Tuning a helical minibinder against a Campylobacter YopX domain protein

The surface this binder covers is rich in glutamate and aspartate, with a histidine, a leucine and a tyrosine among the acids. It spans helices, strands and loops of the target, a YopX protein domain-containing protein from Campylobacter. Every structure and binding outcome here is a computational prediction, not a measurement.

The target sequence: MTTENVMKAKEIIAVLEAYINGEEIEFSGVDTYSWVDMTIPEWNFKKYKYRIKPIFKEEKIEPKFKKGDTIVHKELCDGTPLDRDSNFLVVDDIDLSKEKYRIYNNGLAIFEFFDIEEIDEDYLNIDDCLLYWEYYDDNYEAFTKTDLRYDKEDCIDYLHRTTSYLTPTPIYQLGARLKKGS

The starting binder, 94 residues long: SAEEDKREDLQMRRRIRRLARRLQIAVIRYTMKLDEAADAARSGDPERAGRAARQAAEIYVEIQELIVELTEARAEYIILLPELAERARERARQ

The binder meets the target with its first helix. Binder Arg14 forms a salt bridge, a pairing of opposite charges, with target Glu117. Arg17 does the same with target Asp115 and Glu118, and Arg18 with Glu121 and Asp122. Further along, binder Arg21, Arg22 and Ile25 cover target His73, Glu75, Leu76 and Tyr123, while binder Arg29 and Met32 reach the target loop from Asp78 to Pro81.

Each mutant carries one swap, chosen by a script, in the parent, meaning the best binder so far.

Problem: How would you describe the impact of p.Arg18Tyr on binding?

Solution: Strongly negative, by prediction. In the parent, Arg18 pairs with target Glu121 and Asp122, whereas the mutant has no reliable bound position. A neutral ring cannot replace those two salt bridges, which probably explains the loss.

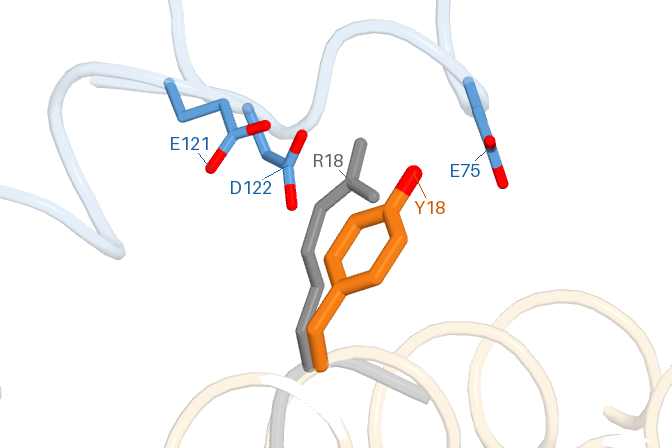
p.Arg18Tyr laid onto the parent's pose, with the old side chain gray, the new one orange, and target Glu75, Glu121 and Asp122 blue. These views use one predicted model apiece and draw its polar contacts as dashes; the text counts only contacts that most of the models share.

Problem: Is p.Arg29Lys likely to hurt the interaction?

Solution: Yes, it is predicted to hurt badly. Like arginine, lysine hydrogen-bonds to the backbone of target Glu75 and pairs with Asp78, and it also touches Leu76. However, the binder shifts, bringing its own Glu62 close to target Glu75. Repulsion between those acids may contribute, and keeping the positive charge is apparently not enough.

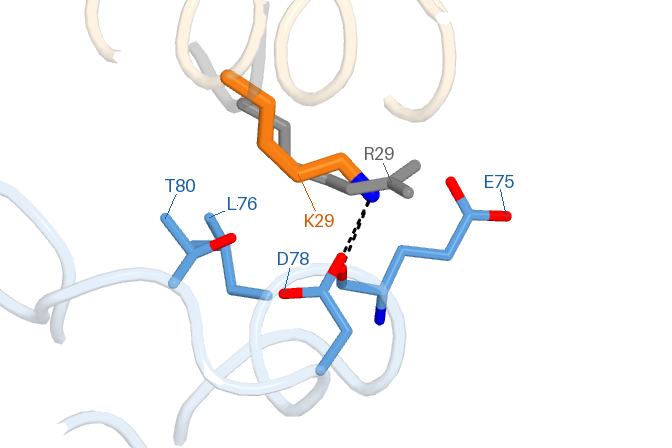
p.Arg29Lys with target Glu75, Leu76, Asp78 and Thr80.

Problem: Does p.Arg22Tyr tend to improve or spoil binding?

Solution: It spoils it in the model. Arg22 lies against target Glu75 and forms a salt bridge with it. Tyrosine touches target His73, Glu75 and Asp122 and hydrogen-bonds to the last, while binder Arg29 picks up a bridge to Glu75. These gains seem not to repay the lost charge, especially as binder Glu62 again approaches Glu75.

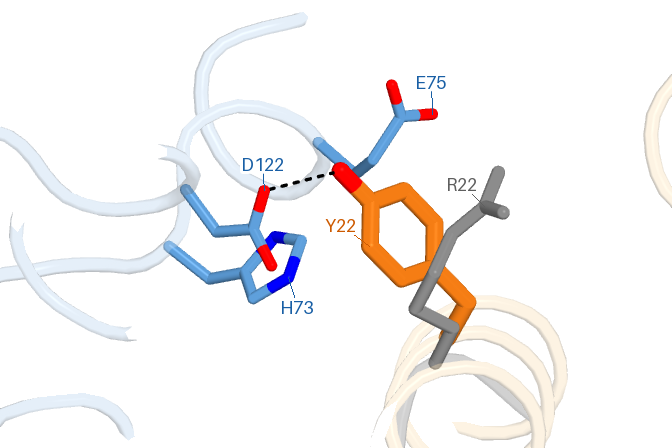
p.Arg22Tyr with target His73, Glu75 and Asp122, the parent laid onto the new pose.

Problem: In what direction, if any, would p.Arg22Pro move binding?

Solution: Steeply downward, the prediction says. No dependable complex emerges. Proline cannot pair with target Glu75, and it lacks the backbone hydrogen a helix relies on, so it may also distort the middle of the binding helix.

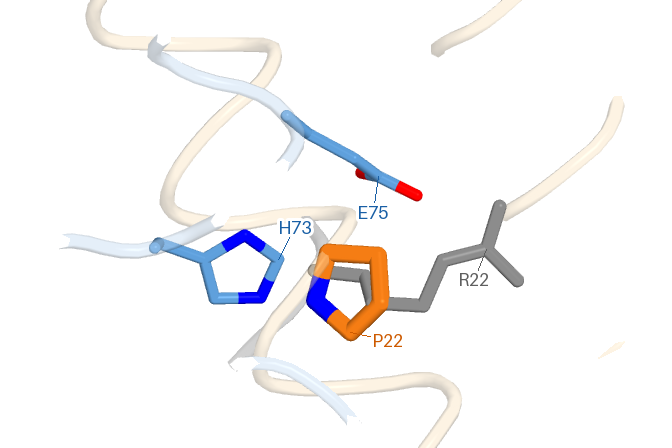
p.Arg22Pro laid onto the parent's pose, beside target His73 and Glu75.

Problem: What impact does p.Arg14Asp have on binding?

Solution: A very negative one is expected. The parent's Arg14 pairs with target Glu117, but the mutant cannot be placed with any certainty. An acid facing this acidic patch plausibly turns attraction into repulsion.

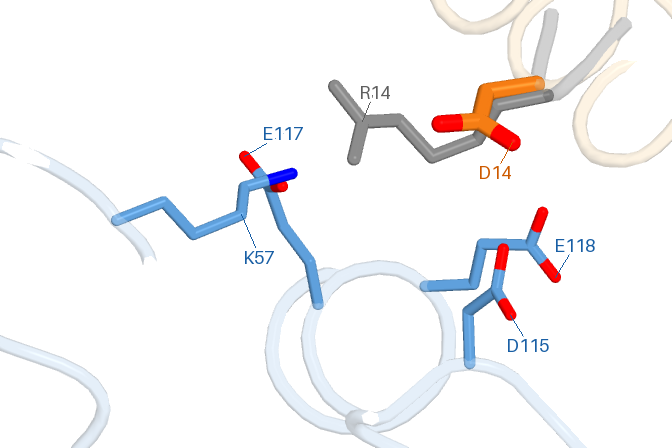
p.Arg14Asp laid onto the parent's pose, with target Lys57, Asp115, Glu117 and Glu118.

Problem: Would p.Arg22Phe harm the interaction?

Solution: Yes, the predicted harm is severe. Phenylalanine gives up the salt bridge to target Glu75, and the binder's placement becomes uncertain. It also lacks the hydroxyl with which tyrosine can hydrogen-bond, perhaps why it suffers more. All three replacements remove the positive charge, suggesting that it matters here.

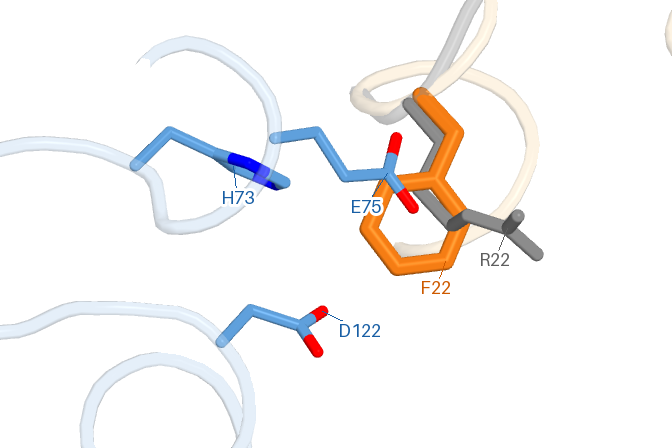
p.Arg22Phe laid onto the parent's pose, near target His73, Glu75 and Asp122.

Problem: Is p.Arg29Ile more apt to improve binding or spoil it?

Solution: It is predicted to spoil it badly. The model finds no convincing arrangement. Isoleucine is short and nonpolar, so presumably it replaces neither arginine's hydrogen bond to the target Glu75 backbone nor its bridge to Asp78.

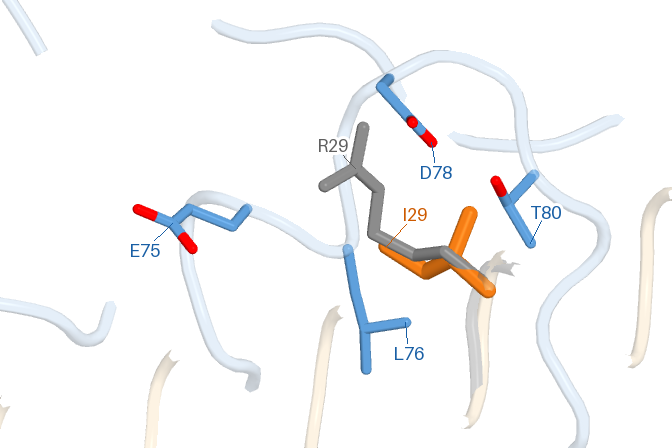
p.Arg29Ile laid onto the parent's pose, with target Glu75, Leu76, Asp78 and Thr80.

Problem: Which way, if any, does p.Ile28Lys move binding?

Solution: Downward, as computed. Ile28, on the first helix, only grazes target Leu76 and Asn87, and lysine just brushes Ser86 and Asn87. The new charge finds no acidic partner, and losing a nonpolar neighbor for Leu76 may be the cost. The starting design remains the parent.

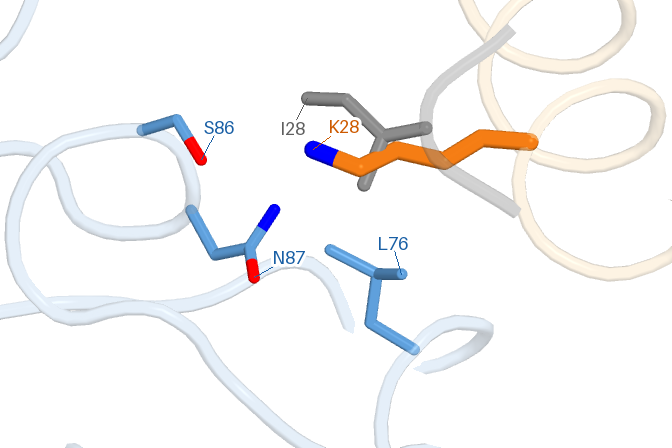
p.Ile28Lys with target Leu76, Ser86 and Asn87.

Problem: How would you describe the effect of p.Met32Gly?

Solution: Positive for predicted binding, and this mutant becomes the parent. Met32 rests on target Thr80 and Pro81, whereas glycine makes no lasting contact. The binder shifts, and its Arg29 now lies against target Leu76. Removing the bulky side chain may let the helix settle better.

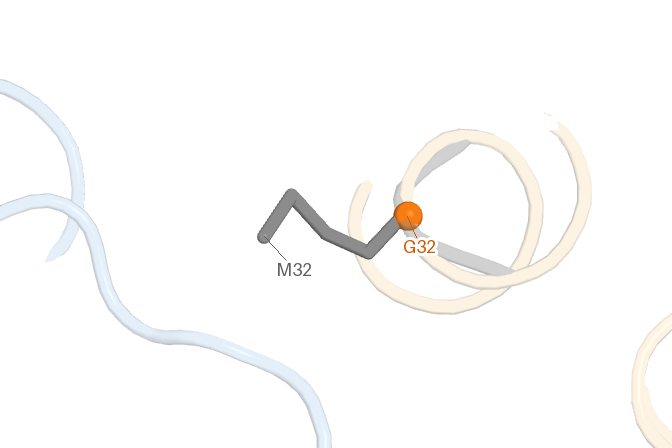
p.Met32Gly, the old binder laid onto the new pose, with no target residue close enough to draw.

Problem: Is p.Lys6Leu likely to hurt the interaction?

Solution: No, modelled binding stays about the same. The binder moves, but neither lysine nor leucine keeps hold of the target from this spot early in the first helix. The swap is not kept.

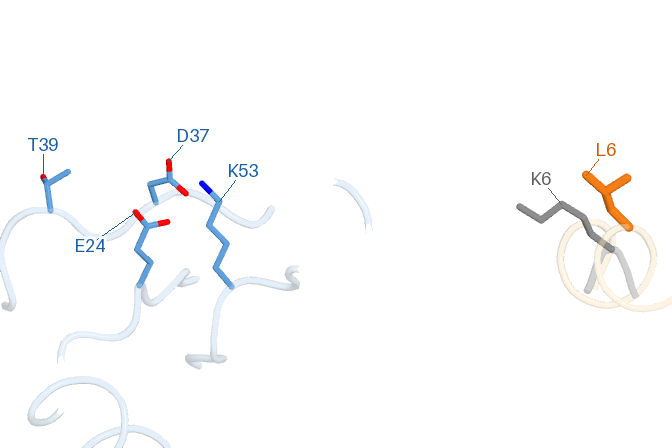
p.Lys6Leu with target Glu24, Asp37, Thr39 and Lys53.

Problem: Does p.Arg29Gln improve or spoil binding?

Solution: It greatly spoils predicted binding. The parent's Arg29 touches target Leu76, bridges to Asp78 and hydrogen-bonds to the Glu75 backbone, while the mutant yields no trustworthy complex. With lysine, isoleucine and glutamine all faring poorly, the position seems to need arginine's combination of reach, charge and multiple hydrogen-bond donors.

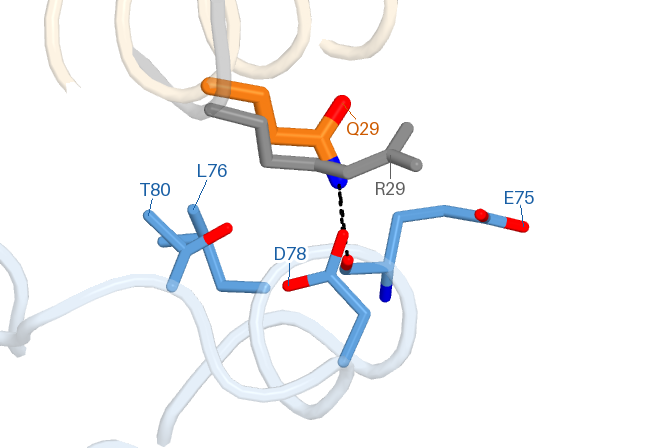
p.Arg29Gln with target Glu75, Leu76, Asp78 and Thr80.

Problem: In what direction, if any, would p.Ala85Ile move binding?

Solution: It is expected to stay put. This second-helix position has no stable contact with the target as alanine or isoleucine, so the extra bulk seems to go unused. The parent stands.

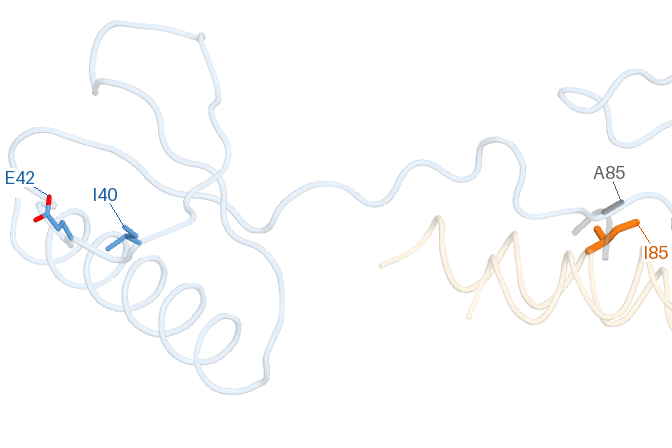
p.Ala85Ile with target Ile40 and Glu42.

Problem: What is the impact of p.Ala2Glu on binding?

Solution: Negligible, by prediction. Neither residue engages the target from the tip of the first helix, which may be why an added acid is tolerated. Alanine stays.

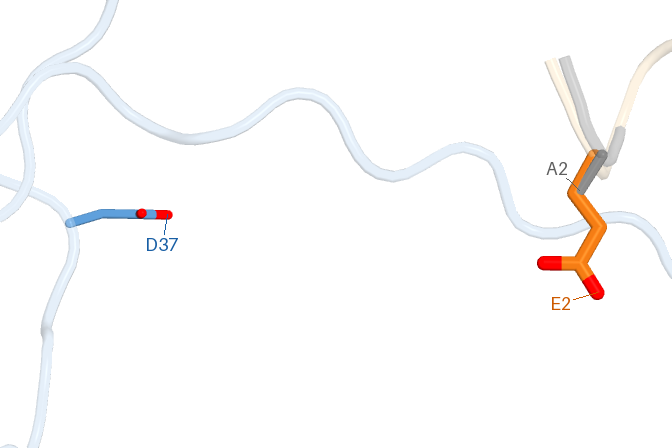
p.Ala2Glu with target Asp37.

Problem: Would p.Asp9Tyr harm the interaction?

Solution: Yes, and heavily in the model. Neither side chain at this first-helix position holds on to the target. Yet the binder shifts, its Arg14 loses a salt bridge to target Asp115, and its Arg21 comes off His73. Those losses may account for the damage, though the contacts do not show why the swap triggers them.

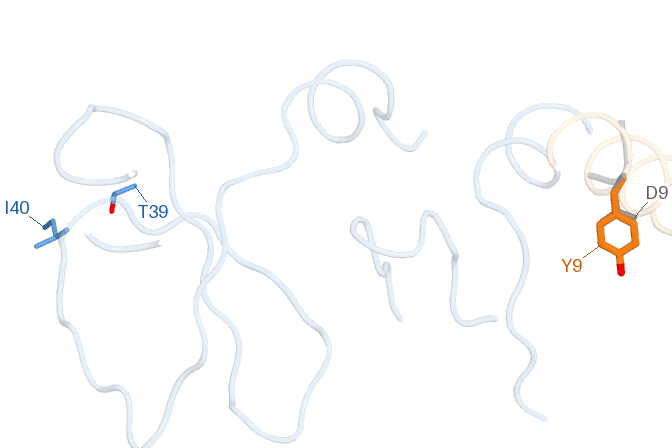
p.Asp9Tyr with target Thr39 and Ile40.

Problem: Does p.Leu10Thr tend to improve or spoil binding?

Solution: Neither, according to the prediction. Both residues lack a persistent target contact from this part of the first helix. The binder shifts and its Arg14 meets target Glu118, without evident benefit, so the parent is unchanged.

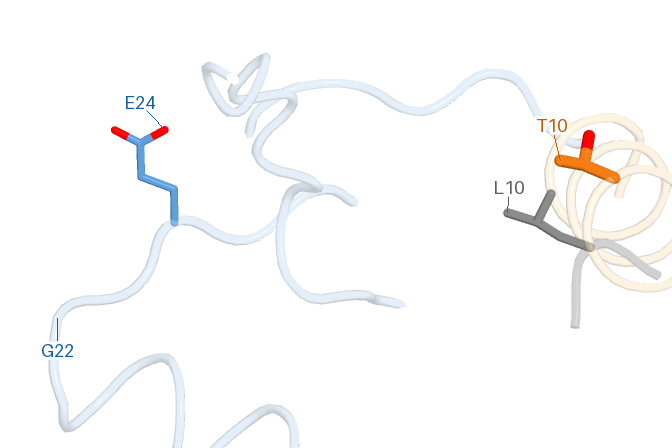
p.Leu10Thr with target Gly22 and Glu24.

Problem: Which way, if any, would p.Arg13Met move binding?

Solution: Computed binding stays about level. Unlike its neighbor Arg14, binder Arg13 has no regular partner on the target, and neither does methionine. An arginine's value seems to depend on where it points. The swap is left behind.

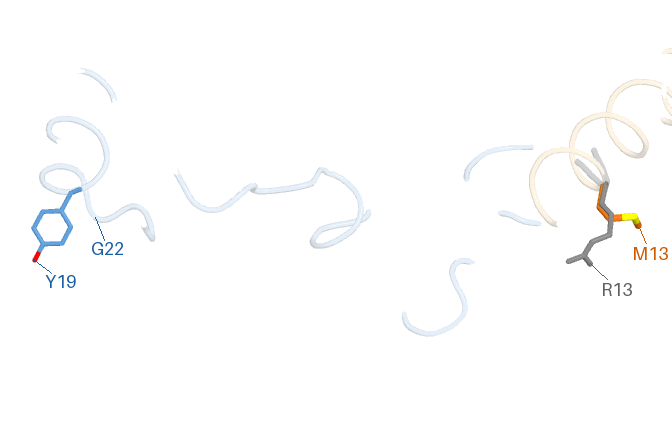
p.Arg13Met with target Tyr19 and Gly22.

Problem: How would you describe the impact of p.Ala2His?

Solution: Negligible for expected binding. Histidine, like alanine and glutamate, forms no lasting contact here. Binder Arg14 gains packing against target Glu118, and Arg18 against Asp122, but the mutant does not displace the parent.

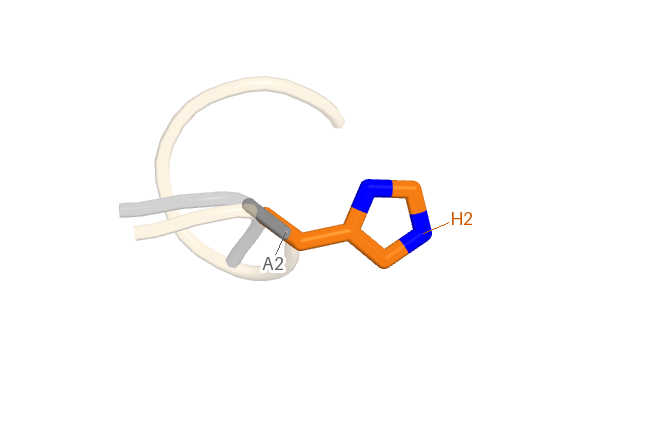
p.Ala2His, the parent laid onto the new pose, with no target residue near enough to draw.

Problem: Is p.Ile59Val likely to hurt the interaction?

Solution: No, it is predicted to help, and the swap is kept. Neither isoleucine nor the smaller valine holds a target contact from this second-helix position. The binder shifts, however, and its Lys33 gains a salt bridge to target Asp78, plus hydrogen bonds to that residue's backbone and to Thr80. Trimming one carbon may alter how the helices fit together, indirectly bringing Lys33 to the loop.

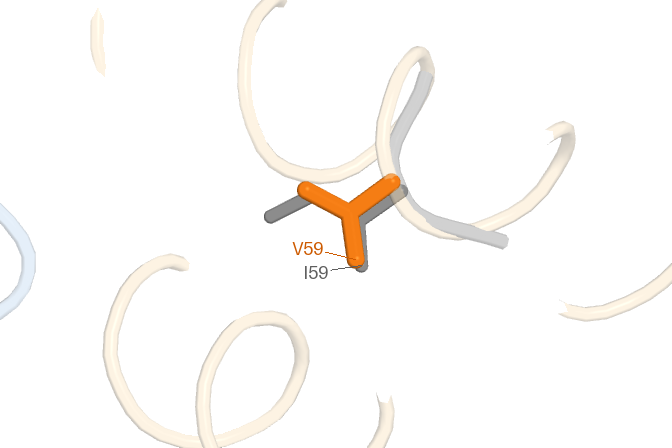
p.Ile59Val, with no target residue close enough to draw.

The best design overall is p.Met32Gly/p.Ile59Val. It is predicted to bind far better than the start, with a confidently modelled interface.

Its sequence: SAEEDKREDLQMRRRIRRLARRLQIAVIRYTGKLDEAADAARSGDPERAGRAARQAAEVYVEIQELIVELTEARAEYIILLPELAERARERARQ

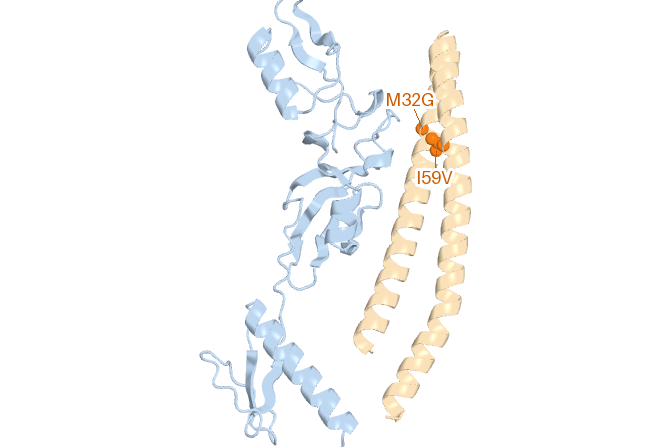
The whole final complex, target pale blue and binder pale orange, with the changes p.Met32Gly/p.Ile59Val as orange spheres.

Against this target, the predictions favor a helix with positive side chains aimed at specific acids. Binder Arg14, Arg17 and Arg18 serve the target cluster from Asp115 to Asp122, Arg21 lies on His73 and Tyr123 while pairing with Glu118, and Arg22 pairs with Glu75. At target Asp78, they favor arginine specifically at binder position 29, joined by Lys33. Nonpolar binder Ile25 and Ile28 cover target Leu76. The roles of positions 17, 21, 25 and 33 rest on contacts alone, since no swap tests them.

The predictions also favor less bulk at two binder sites, with glycine at 32 and valine at 59, and are indifferent to the swaps tried at 2, 6, 10, 13 and 85. They argue against trading paired arginines for neutral or acidic residues, putting lysine at 28 or 29, or placing tyrosine at 9, where even a residue without a stable target contact can unsettle the modelled interface.